Side-chain replacements in a minibinder against a TetR/AcrR family regulator

An arginine projects from a helix near the N terminus of the target, a bacterial transcriptional regulator of the TetR/AcrR family. A second arginine, a phenylalanine and a nearby glutamine-bearing loop add to the site faced by a helical minibinder of 72 residues.

Target sequence: MSSWEQREKFLVDVARRQLRGHKTFDLVRSHLVKASQISKGTVYNHFPSEADLMVAVATAEFQDFLEQAKEDRKSFDDPLWAFLFHHCHRISDVMCDDRFVIVRVMPNPEILSQASESYQTAFNEAFGAYTQWTDELIAEMGEVPGFDRPALVRDFIRGTMINIDDADSTCGDLPVYQQYCYALTHLLGHSDKRIPTQSDLKQWLSMLREAA

Starting binder sequence: SDRFLDRLFSADPKDRLALAREAYERLRRDPRARRNPEVQALLAELKTFLDEDDAADVGISIFAIYQELDRQ

Every structure and outcome here is computed, with nothing measured in the laboratory. Each mutant carries one replacement in the binder and is compared with the template, the best design up to that point.

1. The first mutant is D12F, and it is predicted to bind the target more loosely than the template. Binder Asp12 lies in a loop and only grazes target Gln37. The mutant has no reliably modelled complex, and so slight an original contact does not explain the loss. Asp12 stays.

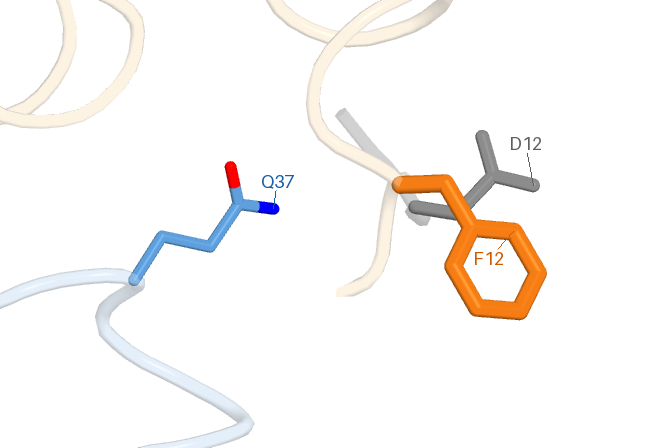
D12F beside target Gln37, with the old side chain in gray, the new one in orange and target residues in blue. Each close-up shows one of several predicted models, with close polar atoms joined by dashes; the text follows the consensus of the predictions, so the two can differ.

2. For D6G, predicted binding is lower. Asp6, in the binder's first helix, forms salt bridges with target Arg17 and Arg20, whereas the mutant cannot be placed with confidence. Glycine removes the negative charge and tends to destabilize helices, and either effect could contribute. Asp6 is kept.

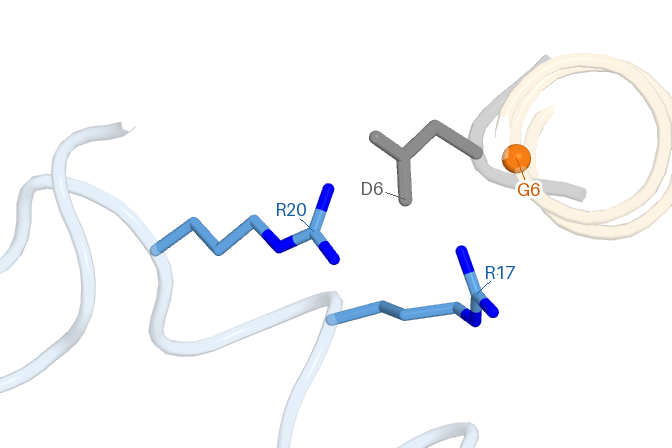
D6G with target Arg17 and Arg20.

3. The F63L change seems to hurt predicted binding. Phe63, in the binder's fifth helix, rests against target Lys9, Phe10 and Asp13. Leucine gives no dependable binding geometry, perhaps because its branched side chain cannot reproduce the flat face of a ring. The template is unchanged.

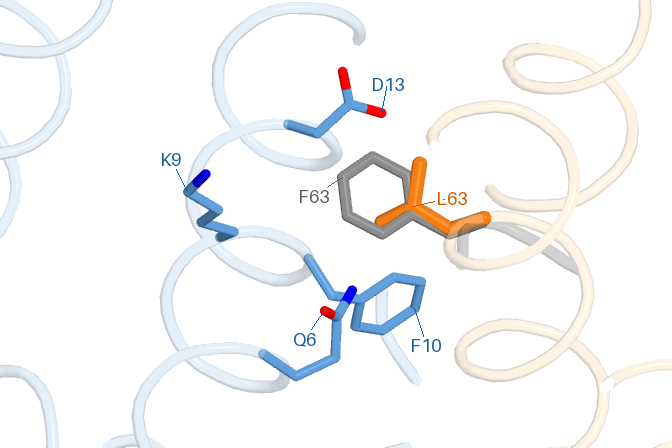
L63 of mutant F63L, superimposed on the template's pose, with target Gln6, Lys9, Phe10 and Asp13.

4. The I60A mutant is expected to bind worse. Ile60, also in the binder's fifth helix, covers target Phe10 and Ile38. With alanine the pose is uncertain, and a lone methyl group probably leaves too much of this hydrophobic patch uncovered. The replacement is discarded.

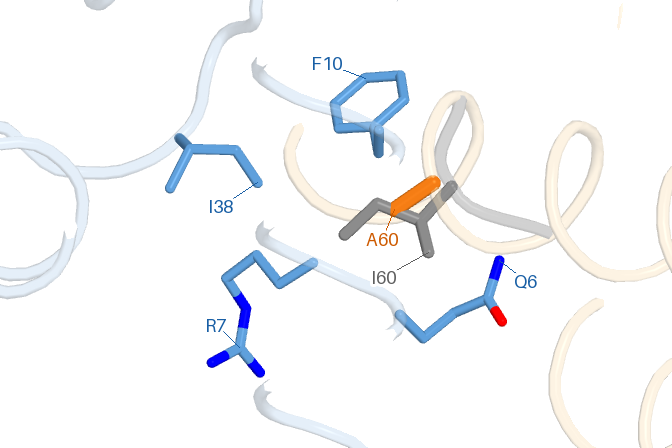
I60A with target Gln6, Arg7, Phe10 and Ile38.

5. With A56Q, the modelled binder is a looser partner than the template. Ala56, in the binder's fifth helix, makes only marginal contact with target Gln37. No credible complex emerges for glutamine, which may be too long for the space beside the target loop. It is not adopted.

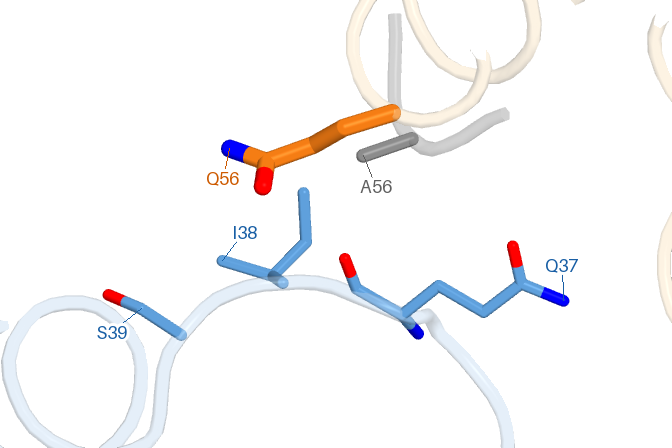
A56Q with target Gln37, Ile38 and Ser39.

6. For L5Y, computed binding falls. Leu5, in the binder's first helix, lies against target Arg17. Although aromatic rings can stack on arginine, the tyrosine mutant has no well-defined pose, so its larger ring may fit poorly here. Leu5 stays.

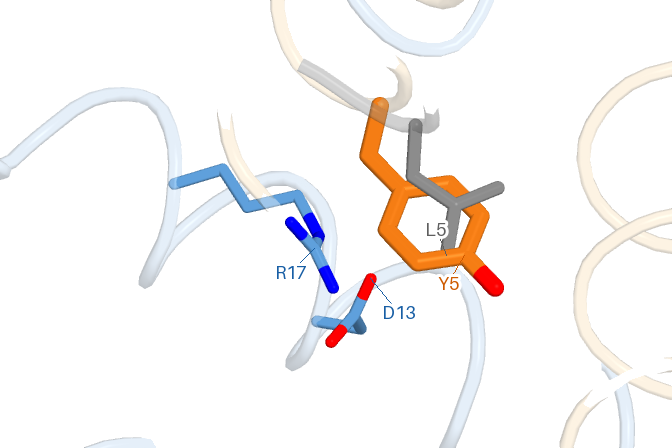
L5Y, superimposed on the template's pose, with target Asp13 and Arg17.

7. The A56G change appears to help predicted binding. Where alanine brushes only target Gln37, glycine lightly touches Phe10, Ser36, Gln37 and Ile38. Binder Ile60 gains contact with target Arg7, while binder Ala11 loses its backbone hydrogen bond to Gln37. Together with A56Q, this suggests that less bulk lets the helix settle closer to the target. A56G enters the template.

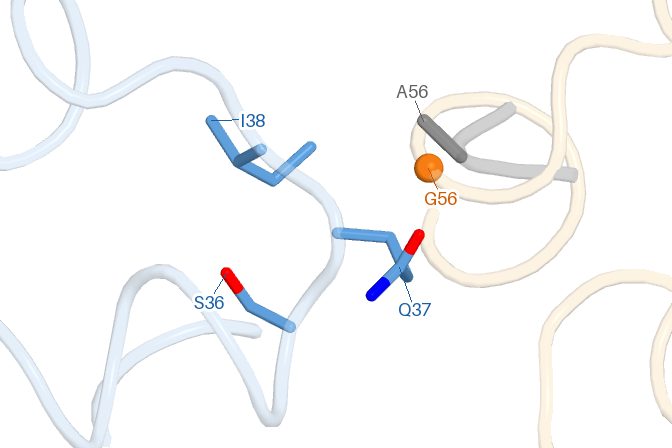
A56G with target Ser36, Gln37 and Ile38.

8. The F63H interface is predicted to bind better. Histidine preserves the contacts of phenylalanine with target Lys9, Phe10 and Asp13 and adds a hydrogen bond to Asp13. The binder's Ala11 also regains its bond to target Gln37. A flat but polar ring plausibly suits this partly charged surface better than phenylalanine or leucine. F63H is carried forward.

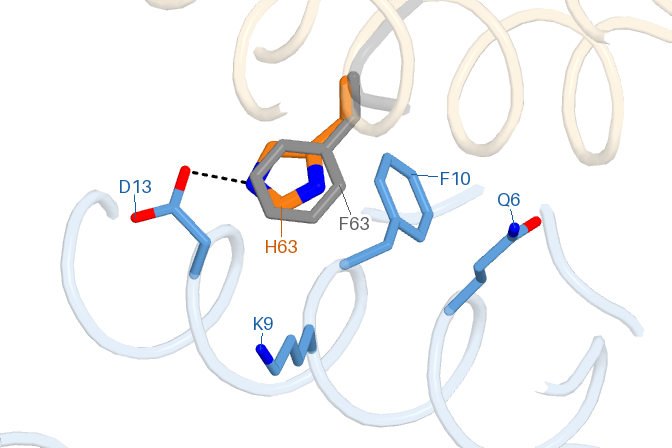
F63H with target Gln6, Lys9, Phe10 and Asp13.

9. Replacement R16Q gives a binder modelled as looser than the template. Arg16, in the binder's second helix, hydrogen-bonds to the backbone of target Ala35 and Ser36 and lies against Gln37. Of these, glutamine keeps only the Ala35 bond, probably for lack of reach and donor groups. New contacts from binder Phe9 to target Gln18 and binder Ala55 to target Gln37 do not compensate, and the Ala11 bond and the contact of binder His63 with target Lys9 also disappear. Arg16 is retained.

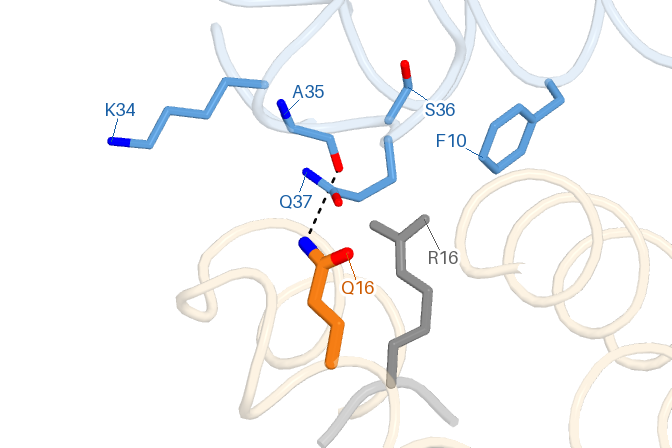
R16Q with target Ala35, Ser36 and Gln37.

10. For F9K, predicted binding is much lower. Phe9, in the binder's first helix, sits against target Phe10, Val14 and Arg17. Lysine yields no trustworthy pose, and it would likely bring a positive charge onto a hydrophobic surface next to an arginine. The template stands.

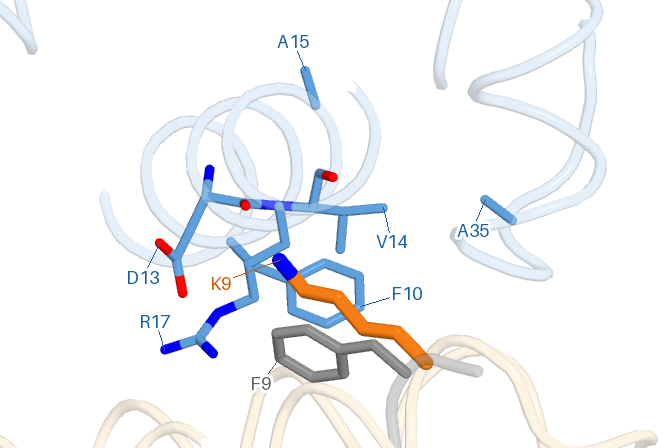
F9K, superimposed on the template's pose, with target Phe10, Asp13, Val14 and Arg17.

11. The I60A change, now made alongside Gly56 and His63, again seems to hurt computed binding. Binder Ile60 here touches target Gln6, Arg7, Phe10 and Ile38, but alanine reaches only Phe10. Farther away, binder Asp2 loses its salt bridge to target Arg20, and binder Leu5 its contact with Arg17. This supports the inference that alanine is too small, and Ile60 stays.

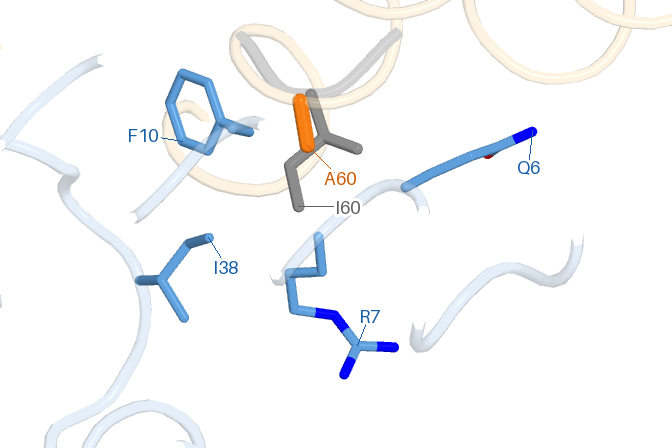
I60A with target Gln6, Arg7, Phe10 and Ile38.

12. The P13V mutant is expected to bind about as well as the template. Proline and valine, in the binder's second helix, both lean on target Gln37. That glutamine gains contact with binder Ala55 but loses its bond to Ala11 and its packing with Arg16. Either compact nonpolar side chain seems adequate, and Pro13 remains.

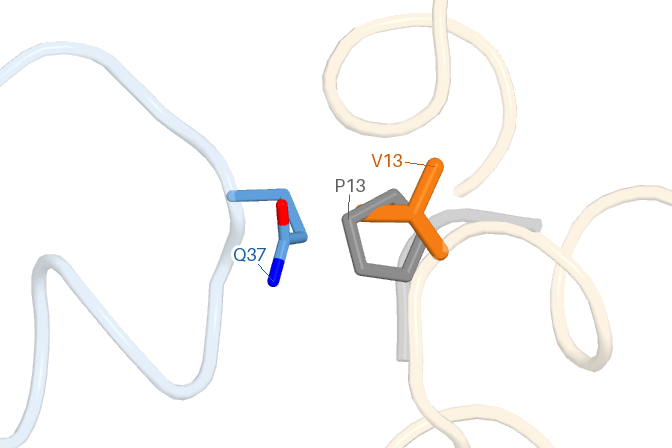
P13V with target Gln37.

13. With F9W, the binder is predicted to be far looser than the template. Tryptophan maintains the contacts with target Phe10, Val14 and Arg17 and hydrogen-bonds to target Asp13. However, binder His63 loses its own bond to Asp13, and binder Arg71 comes near the like-charged target Lys9. The larger ring may force a less favorable seating, though the contacts do not fully explain so large a drop. F9W is rejected.

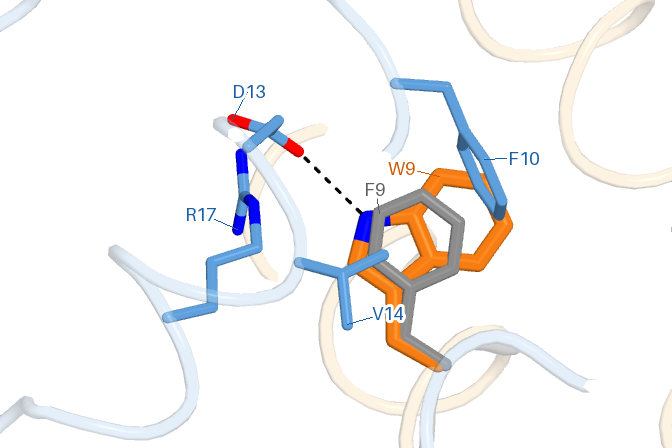
F9W with target Phe10, Asp13, Val14 and Arg17.

14. For L5W, modelled binding is lower. Tryptophan rests on target Arg17 as leucine does, but binder Asp2 loses its backbone hydrogen bond to that arginine, while binder Gln67 gains a hydrogen bond to target Lys9. As with tyrosine, a bulky ring may disturb the arrangement around Arg17. Leu5 is kept.

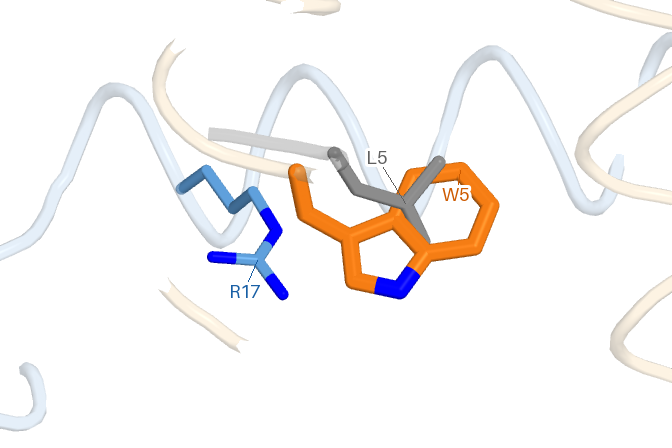
L5W with target Arg17.

15. The I60T change seems to weaken predicted binding. Threonine still touches target Gln6, Arg7 and Phe10 but no longer reaches Ile38. It also introduces a hydroxyl group, which may be costly to bury against Phe10 without a hydrogen-bond partner. The template keeps Ile60.

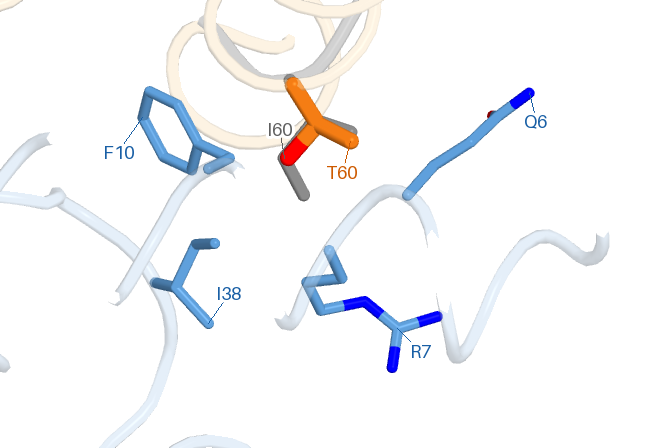
I60T with target Gln6, Arg7, Phe10 and Ile38.

16. The F9V interface is computed to bind better. Valine keeps the contact with target Val14 and gives up those with Phe10 and Arg17. The hydrogen bonds from binder Ala11 to target Gln37 and binder His63 to target Asp13 also vanish, so the contacts do not account for the gain. Given the lysine and tryptophan results, the position may prefer a small, uncharged side chain. F9V joins the template.

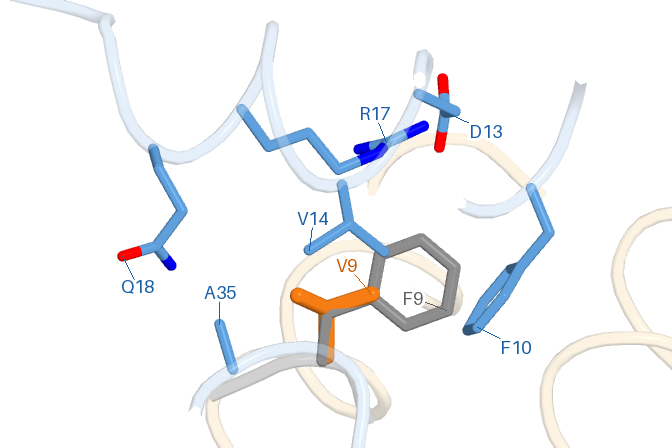
F9V with target Phe10, Val14 and Arg17.

17. Replacement I60V gives a binder predicted to be tighter than the template. Valine touches target Gln6, Arg7 and Phe10 but, unlike isoleucine, not Ile38, and binder Ala55 gains contact with target Gln37. Threonine has a similar shape and the same partners, so its decline probably reflects polarity more than the missing Ile38 contact, although the templates differ at position 9. I60V is carried forward.

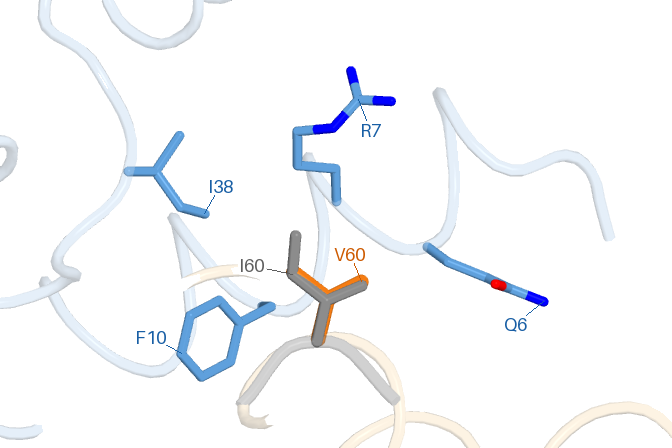
I60V with target Gln6, Arg7, Phe10 and Ile38.

18. For D2V, expected binding is far lower. Asp2, in the binder's first helix, forms salt bridges with target Arg17 and Arg20 and a backbone hydrogen bond with Arg17. Valine loses all of these and merely skims Arg17, which points to charge pairing as a major anchor. Asp2 stays.

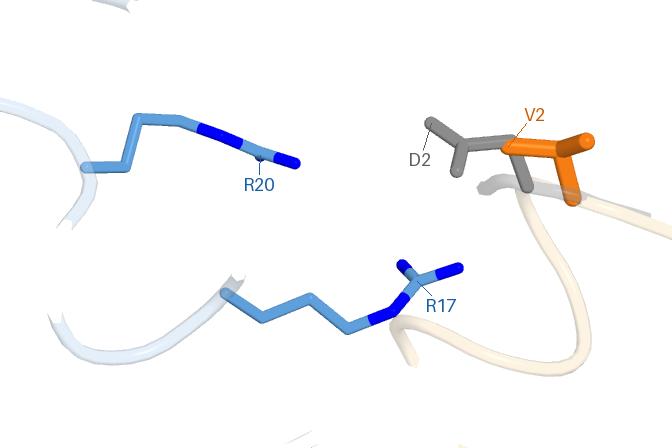
D2V with target Arg17 and Arg20.

The best design overall combines A56G, F63H, F9V and I60V. Its interface is modelled with confidence, and its predicted binding is far better than that of the starting design.

Final binder sequence: SDRFLDRLVSADPKDRLALAREAYERLRRDPRARRNPEVQALLAELKTFLDEDDAGDVGVSIHAIYQELDRQ

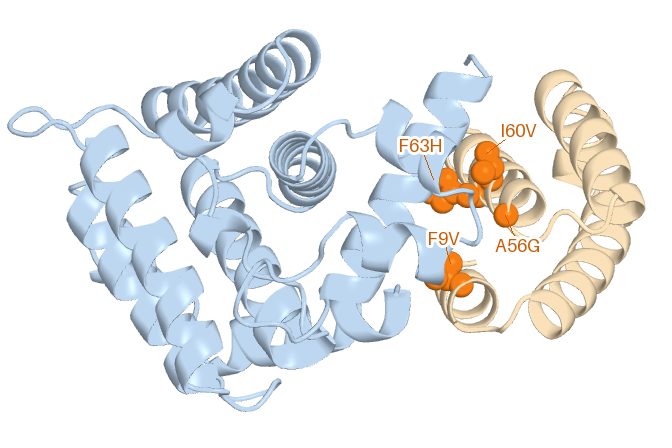
The final complex, with the target in pale blue, the binder in pale orange and the side chains that differ from the start as orange spheres.

Against target Arg17 and Arg20, the predictions favor aspartates at binder positions 2 and 6, with leucine at position 5 in preference to a large aromatic residue. At position 9 they favor valine, which touches target Val14 and Arg17 in the final complex, and strongly disfavor lysine and tryptophan.

Around target Phe10, they favor a medium-sized hydrophobic side chain at binder position 60, with valine ahead of isoleucine, while alanine appears too small and threonine too polar. Position 63 does best with the polar ring of histidine and poorly with leucine, although the hydrogen bond to target Asp13 does not persist in the final design.

Near target Ala35 to Ile38, the predictions favor arginine at binder position 16 to reach the backbone, glycine at 56, and either proline or valine at 13, and they disfavor phenylalanine in place of Asp12. Overall, they favor keeping the charged anchors and using compact side chains between them, while avoiding added bulk even where it offers a new hydrogen bond.